Q: The target is a FeoA family protein from Thermodesulfobacteriaceae: MPKLSKVNLGKRVKVVSVEGPPSVKQRLKEMGITPGVELQIVRIAPLADPVDVEVRGYHLSIRKKEAELIEVEVIG

The starting nanobody is: DVQLVESGGGLVQPGGSLRLSCAASGFTSSIKLMSWFRQAPGKEREFIGAIDLFLDMTYYADSEKGRFTISRDNSKNTLYLQMNSLRPEDTAVYYCAAGRGGHPKRPSSYDYWGQGTLVTVSS

Folding the sequences together gives this model.
Amino acid sequence: MPKLSKVNLGKRVKVVSVEGPPSVKQRLKEMGITPGVELQIVRIAPLADPVDVEVRGYHLSIRKKEAELIEVEVIG
Amino acid sequence: DVQLVESGGGLVQPGGSLRLSCAASGFTSSIKLMSWFRQAPGKEREFIGAIDLFLDMTYYADSEKGRFTISRDNSKNTLYLQMNSLRPEDTAVYYCAAGRGGHPKRPSSYDYWGQGTLVTVSS
Repeated sequence: MPKLSKVNLGKRVKVVSVEGPPSVKQRLKEMGITPGVELQIVRIAPLADPVDVEVRGYHLSIRKKEAELIEVEVIG
Repeated sequence: DVQLVESGGGLVQPGGSLRLSCAASGFTSSIKLMSWFRQAPGKEREFIGAIDLFLDMTYYADSEKGRFTISRDNSKNTLYLQMNSLRPEDTAVYYCAAGRGGHPKRPSSYDYWGQGTLVTVSS
């Protein structure tokens, strides 16, 4: 399963799991990044940091460090 | 004691830009989230966007991402809202808020609120 940090611009993905320290996992979950959530990659900044995604009608800028913790399934 | 003071509001013409500031003081390490909301006359308080102070991640209401940008200075004591391409419907009182966690969109995630700064967009 690829990490969100490795997914190309324009793809849709579904979150499979979130790795990392419990505090990081908790904050990502509170921001809406939970298993089963669909994301669309809408912008990738220079050096792939940050990555902008659309989540349930919201936009979220995710730093590369955190994007490396989010395991996803590419769905389109 | 946590205090939030907004500034930078005023009258601006449609299509113009404005930067709001929120001076924060008294934060404890438990404060994880800062945000901007707005409230137009007769409307419910509307979420604009937030920054997670722990992850340094930003979260925006879908309709606002392209026009509004949230940032903070290196001292982490001031939150900014840069507003571009302003429209009359952006007229509202803009509030800064801070909280210990929870979902950024929910007002209940925020324990502390500023007094607000008025933005009027009119020709």

A: Every structure and outcome here comes from computational prediction, with nothing measured in an assay.

Q: Numbering each chain sequentially, the first trial changes the binder's Asp52 to Ser in CDR2 and Lys105 to Arg in CDR3. What happens?

A: The starting design has no reliable placement on the target, so neither old residue has contacts to describe. The pair comes out behind in the prediction and is dropped. Its placement is also uncertain, leaving the loss unexplained.

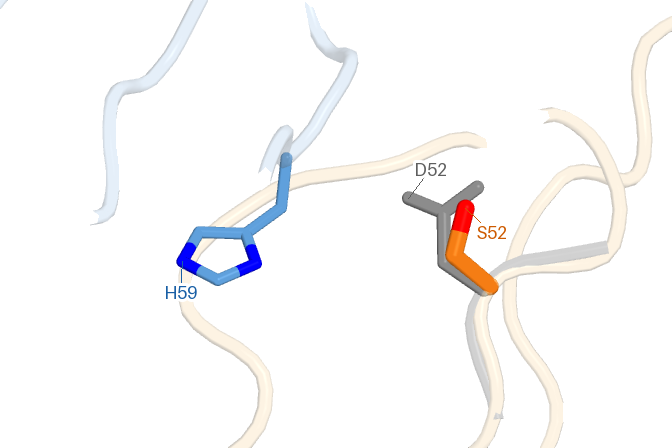
Asp52 to Ser near target His59, with the designs superimposed, the old side chain gray, the new one orange and target residues blue. Only one of the repeated predictions is pictured each time, with dashes for its possible hydrogen bonds; only those that persist from model to model count as bonds in the text.

Q: What about Met57 to Phe, in the binder's CDR2?

A: The methionine has no dependable contacts, and the variant is expected to be a weaker binder than the start. A rigid ring replaces a flexible chain, but there is no trustworthy pose to show why that matters.

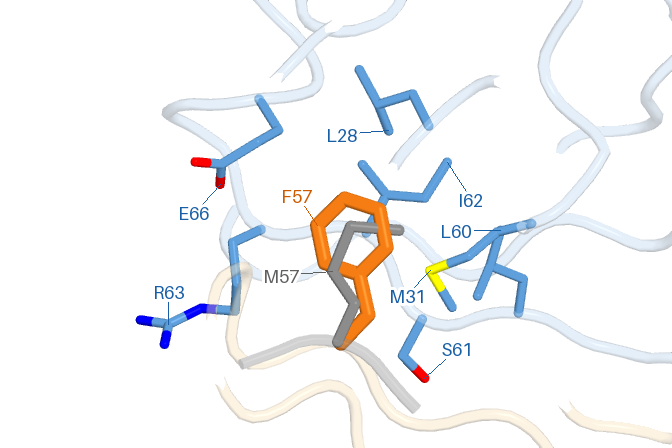
Met57 to Phe among target residues including Leu28, Met31, Leu60 and Ile62.

Q: And binder Asp52 to Trp, on its own?

A: The aspartate's partners are still unknown. The modelled interaction gets weaker, and the binder's position remains too uncertain to suggest a cause.

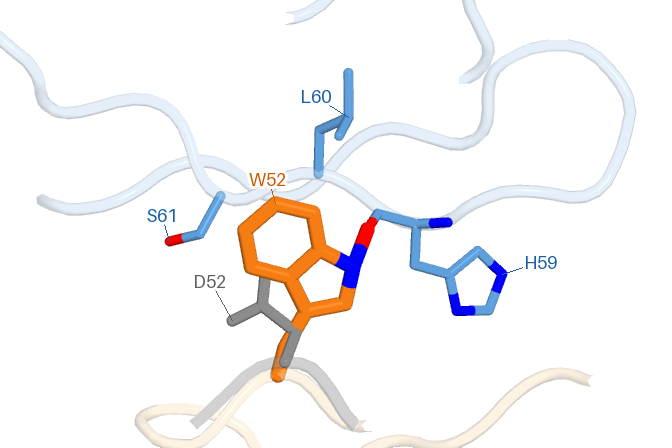
Asp52 to Trp near target His59, Leu60 and Ser61, with the designs superimposed.

Q: How does the binder fare with Asp56 to Glu in CDR2 and Pro104 to Asn in CDR3?

A: Neither original residue can be placed against the target. This variant comes out behind in the prediction, again without a credible pose, so neither mutation can be singled out. The start remains the best design so far.

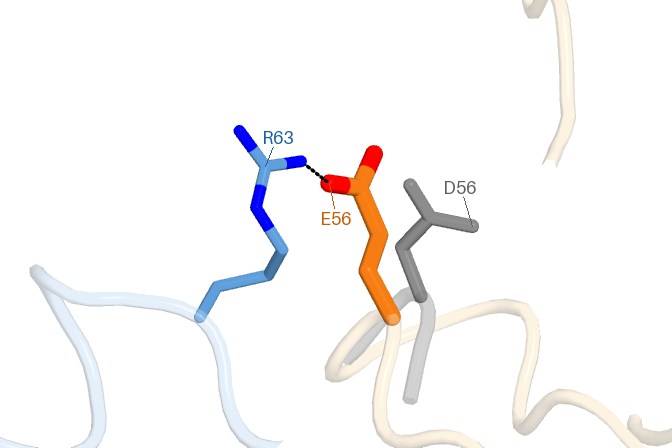
Asp56 to Glu beside target Arg63.

Q: Next come Phe54 to Leu and Tyr59 to Val, both in the binder's CDR2. What do they do?

A: Neither aromatic residue has an established partner. With both replaced, the modelled interface improves greatly, and this becomes the best design so far. The binder now has a well-defined position: its Leu54 rests on the target's helical Ser23, Val24 and Arg27, while its Val59 meets target Met31, Tyr58 and Leu60. Smaller hydrophobic side chains may let CDR2 settle against both helix and strand, though the trial cannot divide the credit.

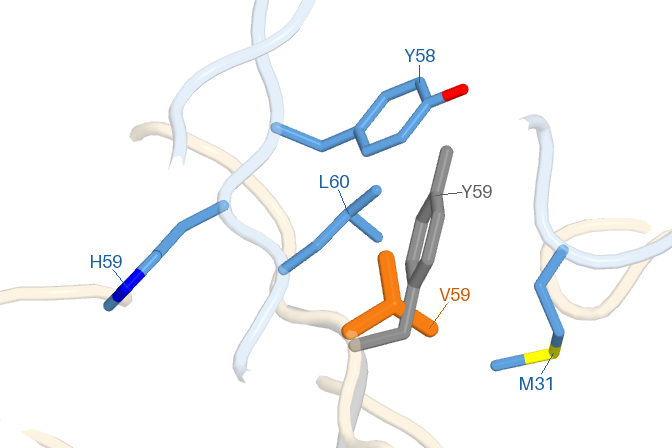
Tyr59 to Val with target Met31, Tyr58, His59 and Leu60.

Q: With those two carried forward, what does binder Pro104 to Ile do?

A: The proline lies against target Met31. The variant is expected to be a much weaker binder, and its placement becomes unreliable. Hydrophobicity alone seems insufficient here; isoleucine's branching next to the backbone may suit this loop poorly.

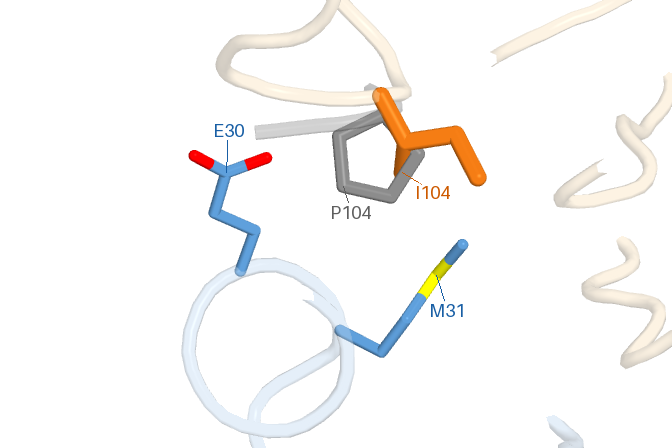
Pro104 to Ile beside target Glu30 and Met31.

Q: What if the binder takes Asp52 to Asn together with Leu54 to Tyr?

A: Asp52 forms a salt bridge with target Arg27 and touches Met31, while Leu54 covers target Ser23, Val24 and Arg27. The modelled interface deteriorates sharply, and no convincing pose remains. Removing the charge could be responsible, as could returning a large ring to position 54, or both.

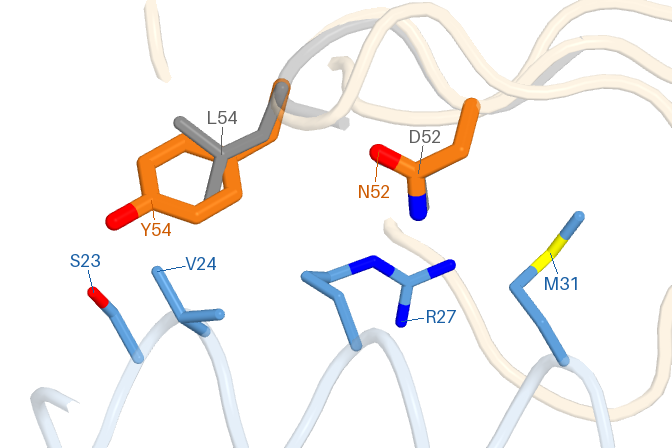
Leu54 to Tyr and Asp52 to Asn with target Ser23, Val24, Arg27 and Met31, with the designs superimposed.

Q: How about Gly101 to Asp, in the binder's CDR3?

A: The glycine only grazes target Arg27 and Glu30. Even so, the variant comes out far behind in the prediction and cannot be placed reliably. The loop may need glycine's small size or backbone freedom, and an acid near target Glu30 could add repulsion.

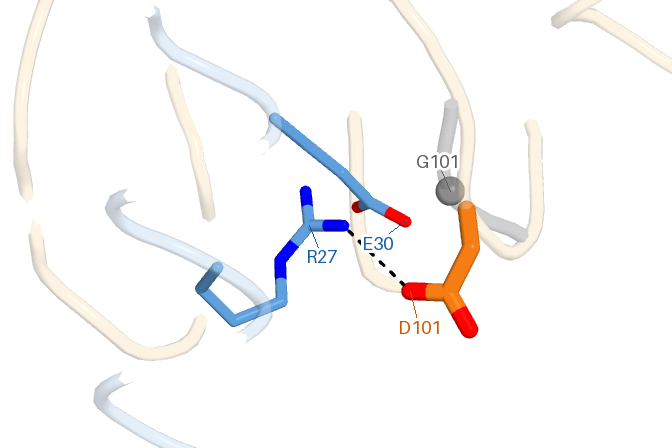
Gly101 to Asp near target Arg27 and Glu30.

Q: And binder Gly101 to Glu combined with Gly102 to Tyr?

A: Beside the lightly engaged Gly101, Gly102 hydrogen-bonds through its backbone to target Glu30. The modelled interaction gets weaker. Glu101 finds no consistent partner, while Tyr102 lies against target Arg27, Glu30 and Met31. Binder Met57 gains target Leu28, but binder Asp52 loses target Met31, Leu54 loses target Val24, and Asp56 loses its salt bridge to target Arg63. Added bulk in CDR3 may shift CDR2 out of place.

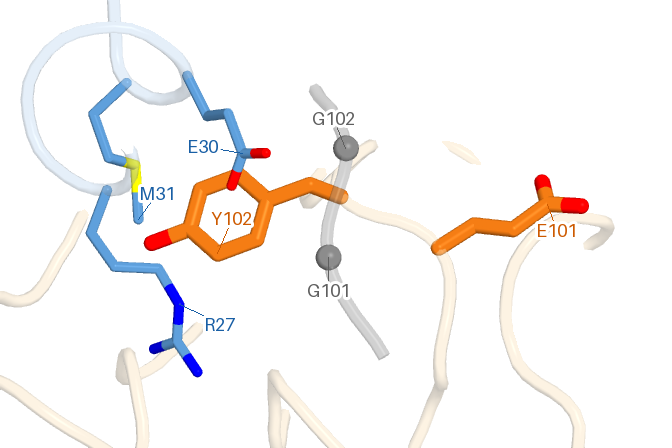
Gly102 to Tyr and Gly101 to Glu with target Arg27, Glu30 and Met31.

Q: What happens with Thr58 to Asn in the binder's CDR2?

A: The threonine makes a backbone-to-backbone hydrogen bond with Ser61 on a target strand. The variant is expected to be a weaker binder. That bond survives, and target Tyr58 gains a contact with binder Asp62 and a hydrogen bond with binder His103, but binder Leu54 loses target Val24. Threonine's branched side chain favors an extended backbone, so it may support the strand pairing better.

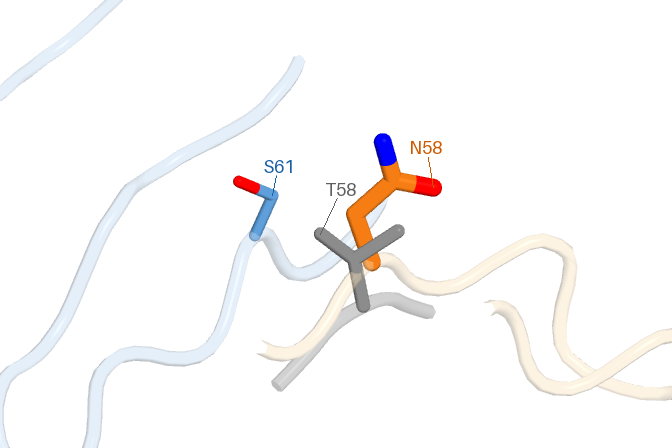
Thr58 to Asn beside target Ser61.

Q: What about binder Leu55 to Phe, in the same loop?

A: The leucine nestles among the target's helical Val24, Arg27, Leu28 and Glu66. With phenylalanine, the modelled interaction gets much weaker and the pose becomes uncertain. A broad, rigid ring probably fits this space poorly.

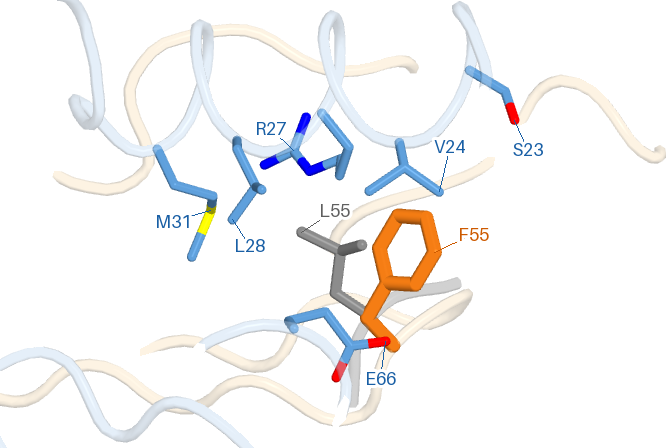
Leu55 to Phe among target residues including Val24, Arg27, Leu28 and Glu66.

Q: How does binder Pro104 to Tyr fare?

A: The proline's partner is target Met31. This variant comes out far ahead in the prediction and becomes the best design so far. Tyr104 keeps that contact and also reaches target Tyr58, as do the binder's framework residues Phe47 and Asp62. Target Met31 gains binder Leu33 and loses binder Val59. The ring plausibly links the target's helix and strand in a way that the shorter proline, isoleucine and asparagine cannot, although asparagine appears only in a paired trial on the starting design.

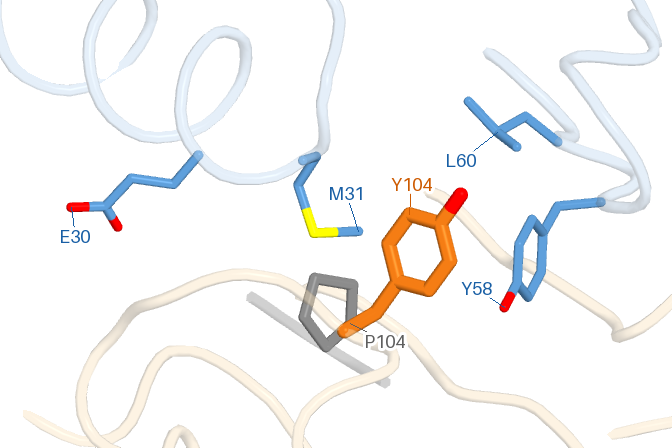
Pro104 to Tyr with target Glu30, Met31, Tyr58 and Leu60.

Q: Keeping Tyr104, what does its binder neighbor His103 to Tyr do?

A: The histidine touches target Met31. The modelled interface deteriorates. Tyr103 has no lasting contact with the target, and binder Val59 replaces binder Leu33 against Met31. The larger ring may not fit where histidine sits.

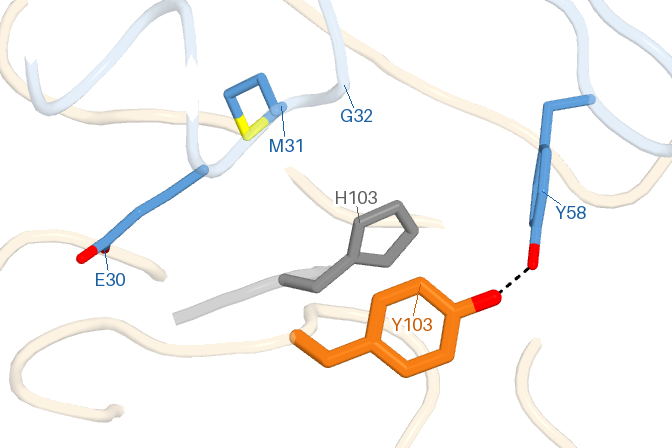
His103 to Tyr near target Glu30, Met31, Gly32 and Tyr58.

Q: And binder Thr58 to Ala?

A: The threonine still pairs its backbone with target Ser61. The alanine variant is expected to be a much weaker binder. The hydrogen bond persists and binder Val59 gains target Met31, but binder Leu33 loses Met31 and binder Asp62 loses target Tyr58. These shifts hardly explain so large a loss. Like asparagine, alanine lacks threonine's branching next to the backbone, which may steady the strand.

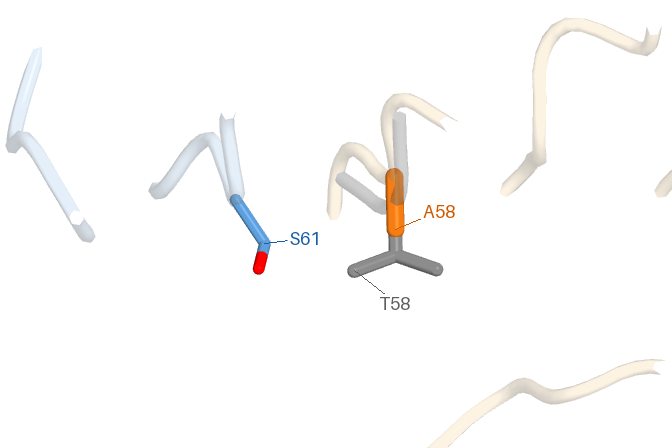
Thr58 to Ala beside target Ser61.

Q: What does binder Asp52 to Gln do?

A: The aspartate holds its salt bridge to target Arg27 and contacts Met31. The modelled interaction gets far weaker, leaving no dependable pose. Glutamine is longer and neutral. Serine, tryptophan and asparagine also remove the charge and appear in losing variants, which suggests the charge matters, though those trials involve a second mutation or an uncertain starting pose.

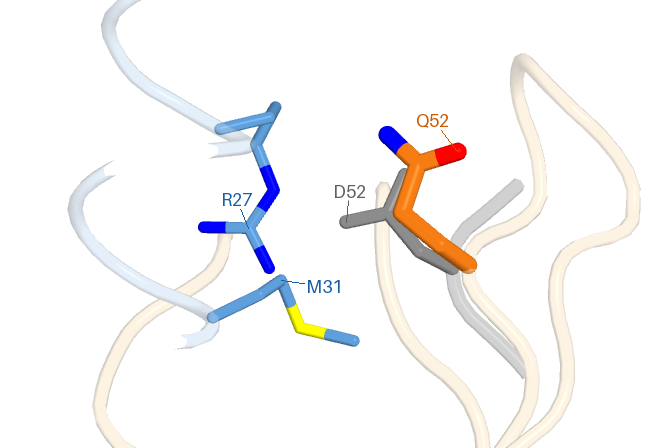
Asp52 to Gln with target Arg27 and Met31, with the designs superimposed.

Q: How about binder Gly101 to Ile?

A: The glycine just brushes target Arg27 and Glu30. The modelled interface deteriorates severely, and the binder loses its defined position. Since hydrophobic and acidic replacements both appear in losing variants, limited room or backbone geometry is a likelier common cause than charge.

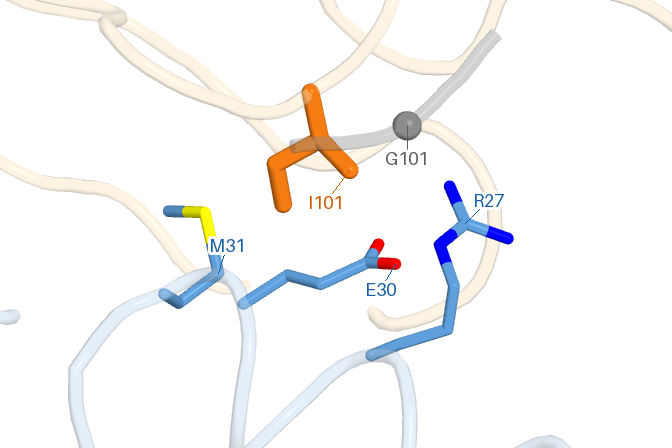
Gly101 to Ile near target Arg27, Glu30 and Met31.

Q: And binder Asp56 to Leu?

A: The aspartate forms a salt bridge with Arg63 in a target loop. The variant comes out behind in the prediction. Leucine still touches Arg63, and target Met31 trades binder Leu33 for Val59. Nonpolar contact probably fails to repay the lost charge pairing.

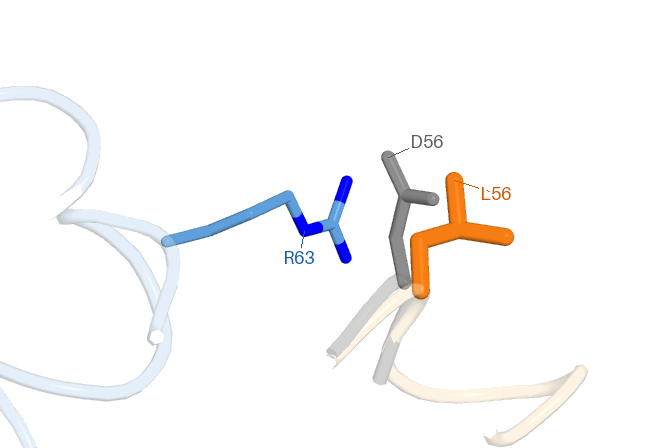
Asp56 to Leu beside target Arg63.

Q: Which design is best overall?

A: The one carrying Phe54 to Leu, Tyr59 to Val and Pro104 to Tyr. It is expected to be a much stronger binder than the start, and its interface is predicted with confidence.

Its sequence is: DVQLVESGGGLVQPGGSLRLSCAASGFTSSIKLMSWFRQAPGKEREFIGAIDLLLDMTVYADSEKGRFTISRDNSKNTLYLQMNSLRPEDTAVYYCAAGRGGHYKRPSSYDYWGQGTLVTVSS

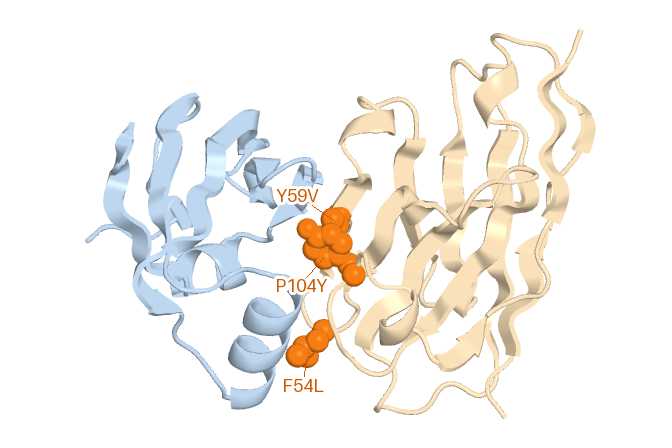
The whole final complex, with the target pale blue, the binder pale orange and side chains that differ from the start as orange spheres.

Q: What does this target want from a binder?

A: The predictions favor a CDR2 with modest aliphatic side chains and well-placed acids. Binder Leu54 and Leu55 cover the target helix around Val24 and Arg27, Met57 meets target Met31, Leu60 and Ile62, and Val59 meets target Tyr58 and Leu60. Binder Asp52 and Asp56 pair with target Arg27 and Arg63, respectively. Backbone hydrogen bonds join binder Thr58, Tyr60 and Asp62 to target Ser61, His59 and Gly57, with threonine preferred at 58 even though its bond uses no side chain.

In CDR3, the predictions favor keeping Gly101 and Gly102, the latter bonding through its backbone to target Arg27 and Glu30, followed by His103 against target Met31 and a tyrosine at 104 spanning target Met31 and Tyr58.

They disfavor neutralizing binder positions 52 or 56, adding a side chain at 101, and placing phenylalanine at 55, tyrosine at 103 or isoleucine at 104. Aromatic rings at 54 and 59 also look unfavorable, though that evidence comes only from paired mutations.